# Minibinder variants against an archaeal short-chain dehydrogenase

Target, a short-chain dehydrogenase from Archaea: MPAQERADRFRLEEFPIEEFRTVTRTNVDGAFFTTREAVAALKRTQGTLVYVGSYKGKYPSTSTPVYAASKWWLRGFAASVAGRVGPDGVAVTLINPSGVPTKFGSQFRDETNEESLDPDQTITADDVANAIRYAADQESPAAAAEIDLYRQDIYERF

Starting binder: HDDDGRLVVVYFEGVESPREAERVARILEILMRTLPRNPITLYIDSPRRIFDEFLRLFGARPGVTLVIRGDVAFARLGRARATVPLVDSDAHR

Backbone model:
């Protein structure tokens, strides 16, 4: 019964309201404040804005619906920002890595199996940095709108 | 001859553990090497409980300015002289 016992720990009617507020204030507010602060300088230099999100912003997560929704929010926000600032010469890229332990989720138990990740099958800091460089190297008027940077076996896991 | 490249701003969502902070520091090191002419600003969305880790990782690095505002930590790789810190919009403090 381990899987069903873990499923009982994710009951929506018992999800703490305080955890919901923590997720939204951290993940949603941070992206907005960053964008608000950076946009003027990006416009002046015709720079590149990169959001590093997660594949969880593209696929449902039954174990962490609130947290996954904050990652979906980032995708919608990044696309809207791109539409707003692209005419000013700012390139906007969202990178969605998989297999990177970007969240320690003991409170939400979505990362309880982080230790089981095979190191040869994880997206590394080098991989993410290479994607950021690729985004920064695009020349006007091109932008890499979204980069899905996945483990090769990602679709077997769905 | 020494033209700076276009500004690169990177936002990292949900950096909530020391291990994640170490990965962001590694990414910064690689970007400094591979984008040597671009001014780079990292915005790191992180809860307050790991700010000591960011201070340990970034606080003594030459060429890196760490700015912490409220519940969000920021790192700035300074080749730009006119970069406005996030906290400047809050002049009442």
């Amino acid at each position: 019964m381990p899987a069903q016992e873990r499923a009982d720990r994710f009951r929506l009617e018992e999800f703490p309201i305080e955890e919901f507020r923590t997720v939204t204030r951290t993940n949603v507010d941070g992206a907005f404040f960053t964008t608000r602060e950076a946009v003027a300088a990006l416009k002046r230099t015709q720079g590149t804005l990169v959001y590093v999100g997660s594949y969880k912003g593209k696929y449902p997560s039954t174990s962490t619906p609130v947290y996954a929704a904050s990652k979906w929010w980032l995708r919608g926000f990044a696309a809207s920002v791109a539409g707003r600032v692209g005419p000013d010469g700012v390139a906007v890229t969202l990178i969605n890595p998989s297999g990177v332990p970007t969240k320690f989720g003991s409170q939400f138990r979505d990362e309880t199996n982080e230790e089981s990740l095979d190191p040869d099958q994880t997206i590394t800091a080098d991989d993410v940095a290479n994607a950021i460089r690729y985004a920064a190297d695009q020349e006007s008027p091109a932008a890499a709108a979204e980069i899905d940077l996945y483990r090769q076996d990602i679709y077997e896991r769905f | 001859h020494d033209d700076d490249g276009r500004l690169v701003v990177v936002y990292f969502e949900g950096v909530e553990s020391p291990r994640e902070a170490e990965r962001v520091a590694r990414i910064l090191e690689i970007l400094m090497r591979t984008l040597p002419r671009n001014p780079i600003t990292l915005y790191i969305d992180s809860p307050r409980r790991i700010f000591d880790e960011f201070l340990r990782l970034f606080g003594a690095r030459p060429g890196v300015t760490l700015v912490i505002r409220g519940d969000v930590a920021f790192a700035r790789l300074g080749r730009a002289r006119a970069t406005v810190p996030l906290v400047d919009s809050d002049a009442h403090r």

All structures and binding outcomes below were computed, not measured.

## The binder's first strand

Variant 1 carried E13M/D45L. Binder Glu13 had formed a salt bridge with target Lys71, and Asp45 had touched target Thr26. The variant ranked level with its parent, the starting design, and was not kept. Met13 reached target Leu74 and hydrogen-bonded through its backbone to Val52 and Lys71, perhaps offsetting the lost salt bridge, while Leu45 met target Gly30.

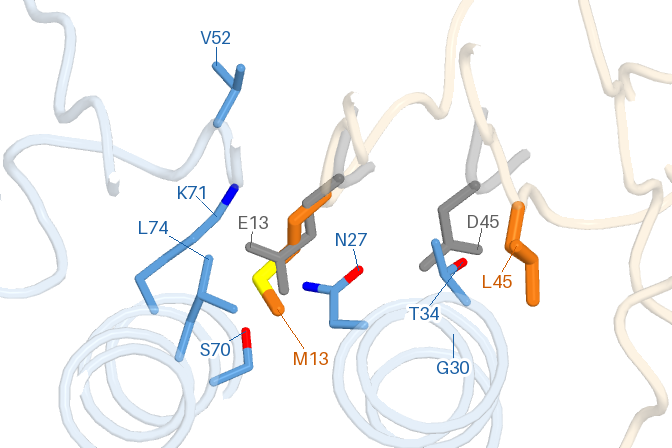
E13M/D45L near target Asn27, Gly30 and Lys71, with old side chains gray, new ones orange and target residues blue. Throughout, dashed lines are the polar contacts of just the one model drawn; the text goes by what most predictions agree on, which may be fewer bonds.

Variant 2 introduced L7Q/V8G/I30V/L31W. Leu7 had packed against target Ala41, Leu42 and Thr45, Val8 had grazed Thr48, and Ile30 and Leu31 had both met Ala129. It scored far below the parent. No reliable complex emerged, although a polar glutamine, flexible glycine or bulky tryptophan could each have disturbed the fit.

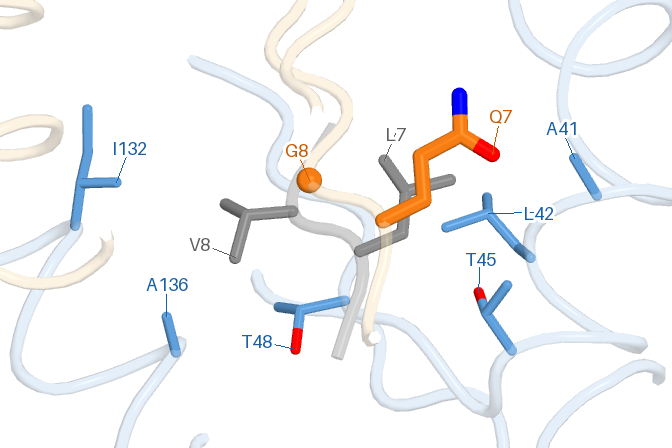
L7Q/V8G beside target Ala41, Leu42, Thr45 and Thr48.

In variant 3, V9D/F12Y/E20R/D45E replaced residues touching target Leu42, Val52, Lys103 and Thr26, respectively. The predicted loss was large. Its placement was again uncertain, possibly because Asp9 brought a charge to the nonpolar patch of target Ala38, Leu42 and Leu49.

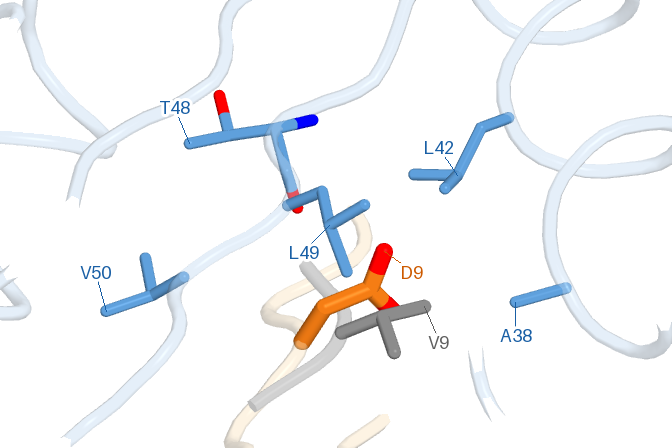
V9D, superposed on the parent, with target Ala38, Leu42 and Leu49.

## The first helix and its flanking loops

Variant 4 combined E16Q/L35F. Glu16 had brushed target Lys103, and Leu35 had rested on Arg133 and Ala136. It ranked far lower than the parent. Gln16 made no lasting contact, and Phe35 kept leucine's partners, but binder Leu31 lost target Ala129. The larger ring may have unsettled the helix, though the contacts hardly explained so large a drop.

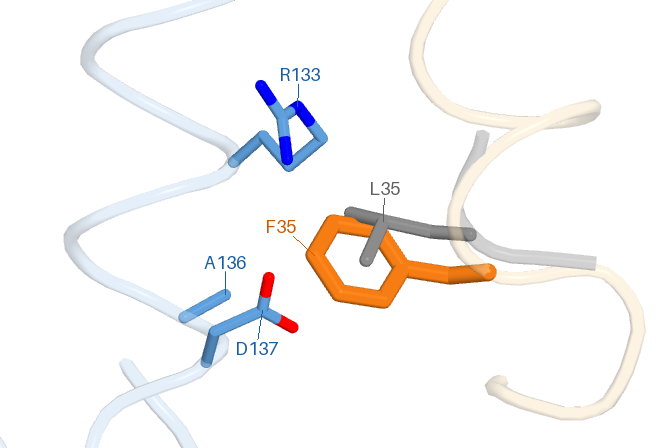
L35F beside target Arg133, Ala136 and Asp137.

Variant 5, G14L/L31V, altered a glycine lightly touching target Asn27 and Lys103 and a leucine packed against Ala129 and Ile132. The pair was predicted to impair binding. Leu14 met target Thr26, Val31 retained both partners, and binder Tyr43 lost target Ala38. The shorter valine may have filled its site less well.

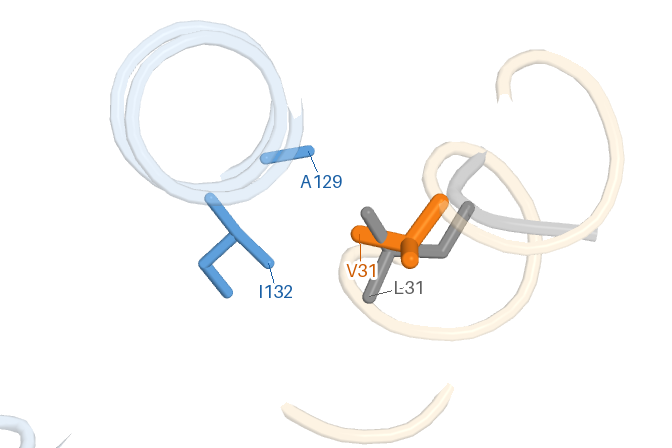
L31V with target Ala129 and Ile132.

Variant 6 carried G14D/R23M/D45L/F54L. Gly14 had grazed target Asn27, Arg23 had touched Pro101, Asp45 had touched Thr26, and Phe54 had no regular partner. It scored above the parent and replaced it. Asp14 hydrogen-bonded to target Asn27 and Tyr67 and formed a salt bridge with Lys71. Met23 spread across target Val100, Pro101, Thr124 and Ala125, Leu45 added Gly30, and Leu54 stayed off the interface. A carboxylate in a polar site and a flexible hydrophobe on a largely nonpolar one plausibly helped, but neither was tested alone.

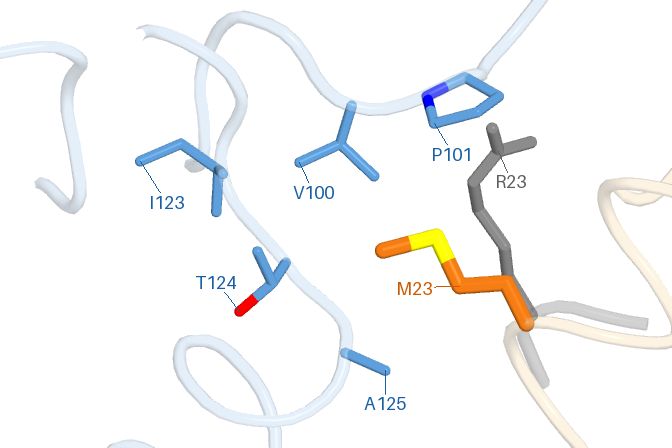
R23M among target Val100, Pro101, Thr124 and Ala125.

## The paired strands and the adjoining loop

Variant 7 introduced L7V/V10D/D14E/L45Y. Leu7 had packed on target Leu42, Val10 on Val50 and Ile132, and Leu45 on Thr26 and Gly30, while Asp14 had bridged to Lys71. A large predicted loss followed. The binder shifted, with Asp10 taking over backbone bonds to target Val50 and Val52, Val7 moving to Ala136, Glu14 touching only Phe104 and Tyr45 only Thr26. The strand had apparently slipped register, perhaps to keep Asp10 off a hydrophobic surface.

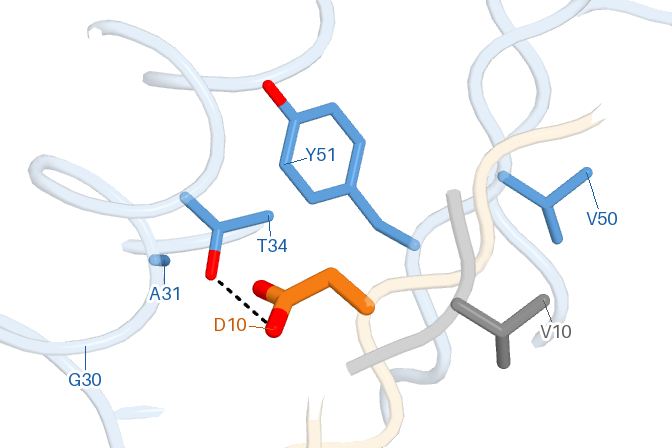
V10D, with the designs superposed, near target Thr34, Val50 and Tyr51.

Variant 8, S17T/F58L, changed a loop serine and a second-helix phenylalanine, neither in regular contact with the target. It ranked higher and became the parent. The new residues also lacked steady partners, although binder Arg6 gained packing against target Gln46. The contacts offered little explanation, and the effect may have lain within the binder's fold.

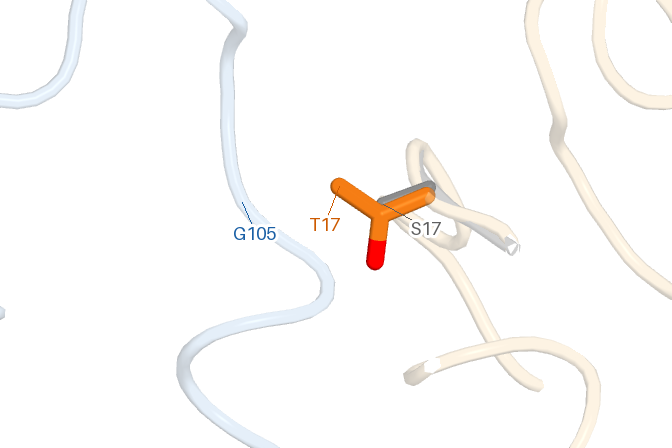
S17T near target Gly105.

Variant 9 combined V8K/E13A/D71E/A91S. Val8 had skimmed target Thr48 and Ala136, Glu13 had paired with Lys71, Asp71 had touched Thr26, and Ala91 had no partner. It scored far below the parent. Lys8 packed on target Ala136, Glu71 and Ser91 had no stable contacts, and salt bridges vanished at position 13 and between binder Arg26 and target Asp126. Unlike methionine in variant 1, Ala13 gained nothing in exchange, which may have contributed.

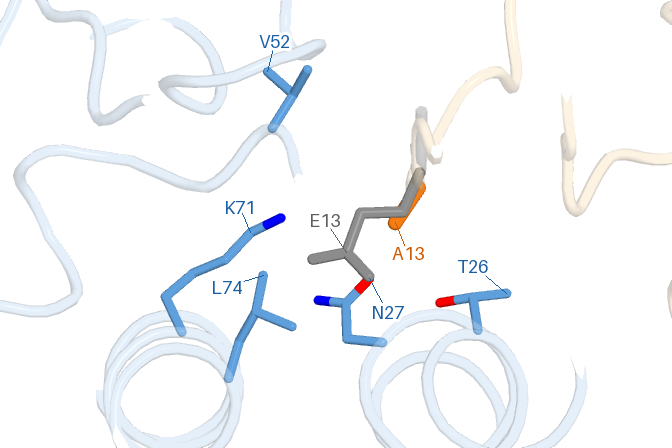
E13A near target Asn27, Val52 and Lys71.

## The first helix and the second strand

Variant 10 carried R26N/R49T. Arg26 had packed on target Ala125 and paired with Asp126, whereas Arg49 had no consistent contact. Predicted binding was essentially unchanged, and the parent stayed. Asn26 only brushed Ala125, and binder Met23 picked up target Thr124. That salt bridge therefore appeared dispensable.

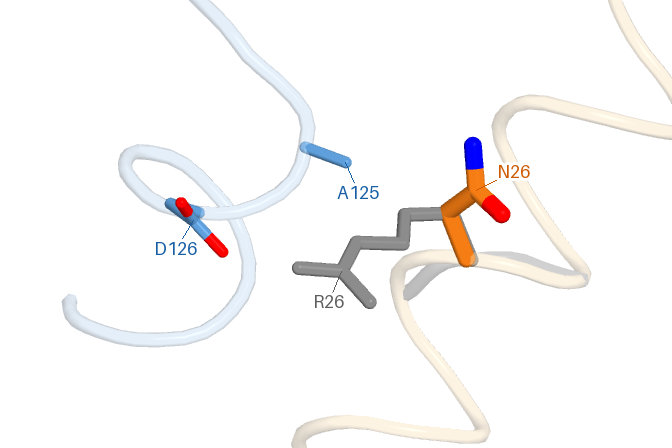
R26N beside target Ala125 and Asp126.

Variant 11 introduced V9Y/L35D/Y43H/A73V. Val9 had packed on target Ala38, Leu42 and Leu49, Leu35 on Arg133 and Ala136, and Tyr43 on Thr34, Glu37 and Ala38, while Ala73 had grazed Arg25. These changes were predicted to impair binding severely. The binder moved, and although Tyr9 kept valine's contacts, His43 retained only target Thr34 and Val73 none. Asp35 lay close to target Asp137, so charge repulsion probably compounded the lost packing.

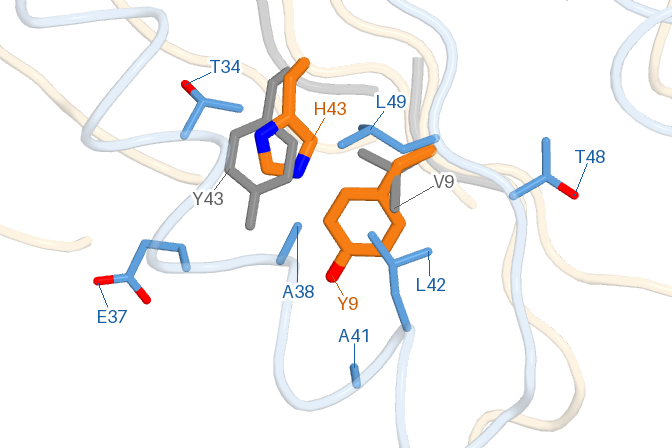
V9Y/Y43H with target Thr34, Glu37, Ala38 and Leu42.

In variant 12, E13A/E16Q/Y43S/L45F replaced the glutamate paired with target Lys71, a glutamate without steady contacts, the tyrosine hydrogen-bonded to Glu37 and the leucine on Thr26 and Gly30. It ranked lower than the parent. Ala13 lost the salt bridge, and Ser43 hydrogen-bonded to target Thr34 but left Glu37 and Ala38. Phe45 added target Arg25 and Gln16 grazed Thr26, apparently too little to compensate for the shortened side chains.

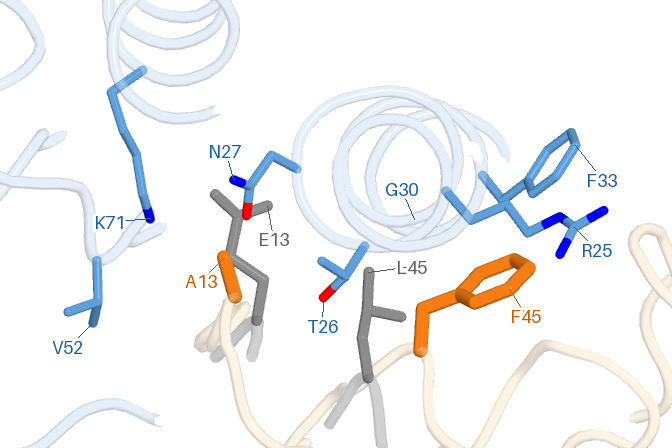
L45F/E13A near target Arg25, Thr26, Gly30 and Lys71.

## Polar contacts around the interface

Variant 13 combined V8A/D14L/V15T/G70K. Val8 had lightly touched target Thr48 and Ala136, Asp14 had bonded to Asn27, Tyr67 and Lys71, and Val15 and Gly70 had no regular partners. The result was a large predicted loss. Leu14 made only a backbone bond to target Gly105, Ala8 still grazed Thr48, and Thr15 and Lys70 found no partners. Losing the carboxylate's polar network was the likeliest cause.

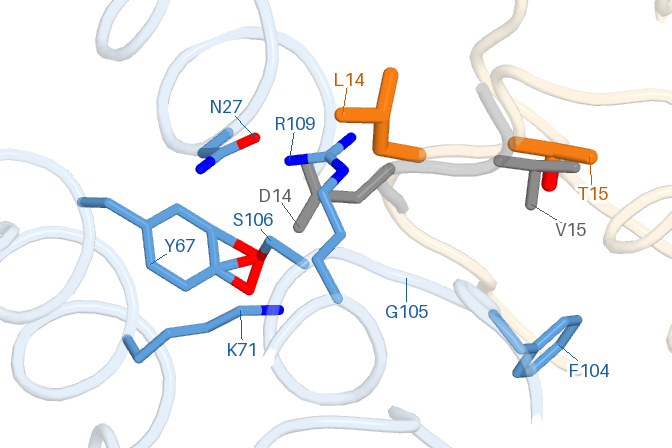
D14L/V15T near target Asn27, Tyr67, Lys71 and Gly105.

Variant 14 carried E16S/I30T. Glu16 had no steady contact, and Ile30 had packed on target Asp126 and Ala129. It scored about even with the parent and was set aside. Ser16 remained unengaged, while Thr30 kept Ala129 and hydrogen-bonded to Asp126, suggesting that this site accepted either packing or a polar bond.

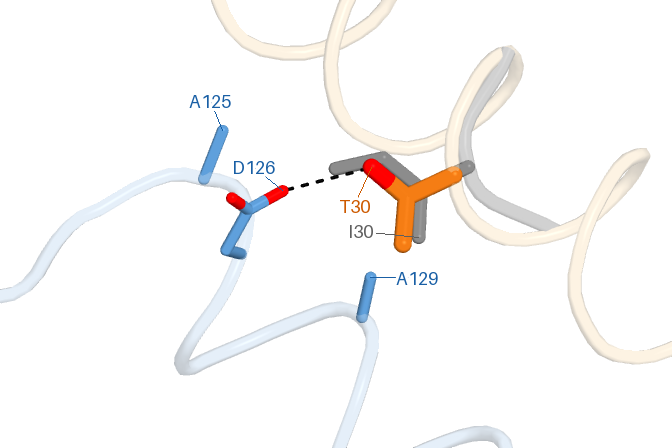
I30T beside target Asp126 and Ala129.

Variant 15 introduced R6S/Y11S/R69Y/D71I. Arg6 had touched target Gln46, Arg69 had paired with Glu37, and Asp71 had met Thr26. Tyr11 had packed on target Gly30, Ala31, Thr34 and Tyr51 and hydrogen-bonded to the Asn27 and Ala31 backbone. The variant scored below the parent. In a shifted complex, Ser11 kept its strand pairing but packed only on Thr34, Ser6 made glancing contacts, Tyr69 met target Phe33, and Ile71 disengaged. Removing the tyrosine ring probably mattered, though that change was not isolated.

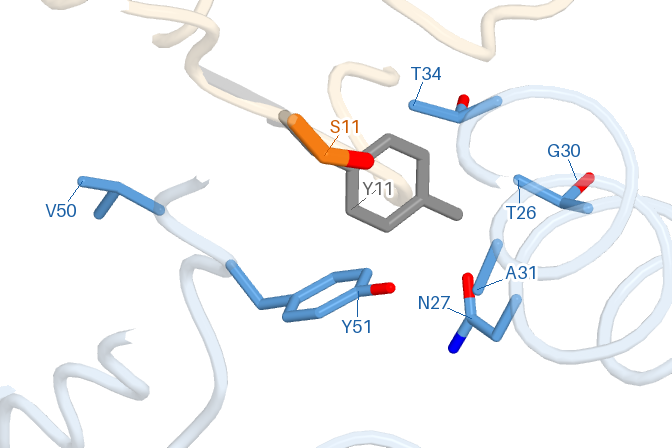
Y11S among target Asn27, Gly30, Ala31, Thr34 and Tyr51.

## The interface as a whole

Variant 8 was the best design overall. It carried G14D/S17T/R23M/D45L/F54L/F58L, ranked above the starting binder and had a confidently predicted interface.

Its sequence: HDDDGRLVVVYFEDVETPREAEMVARILEILMRTLPRNPITLYILSPRRIFDELLRLLGARPGVTLVIRGDVAFARLGRARATVPLVDSDAHR

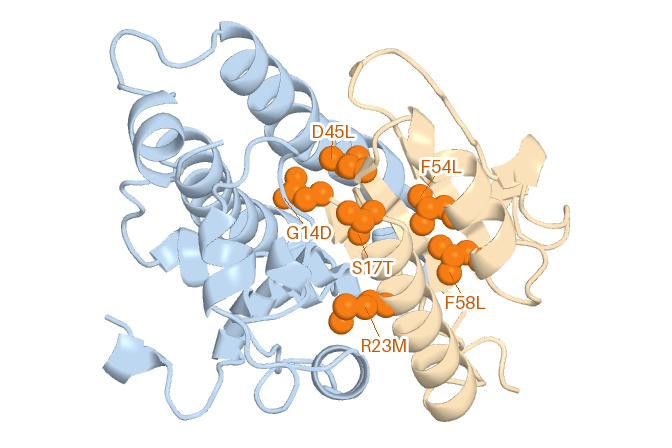
The final complex, with the target pale blue, the binder pale orange and side chains differing from the start as orange spheres.

The predictions favored a binder strand paired with target Thr48, Val50 and Val52, carrying aliphatic residues at positions 7, 9 and 10 and tyrosine at 11. They favored Asp14 beside target Asn27, Tyr67 and Lys71, with glutamate or methionine at 13. On the binder's helical side, Met23, Ile27, Leu31 and Leu35 covered the target from Val100 and Pro101 to Ala136, while Tyr43 and Leu45 lay along the target helix spanning Thr26 to Ala38. Binder positions 26 and 30 tolerated small polar residues.

Lower-ranking designs carried aspartate at 9, 10 or 35, larger or smaller replacements for Leu31, phenylalanine at 35, leucine at 14, or shortened side chains at 11, 13 or 43. The predictions argued against these choices, though each was tested only alongside other changes.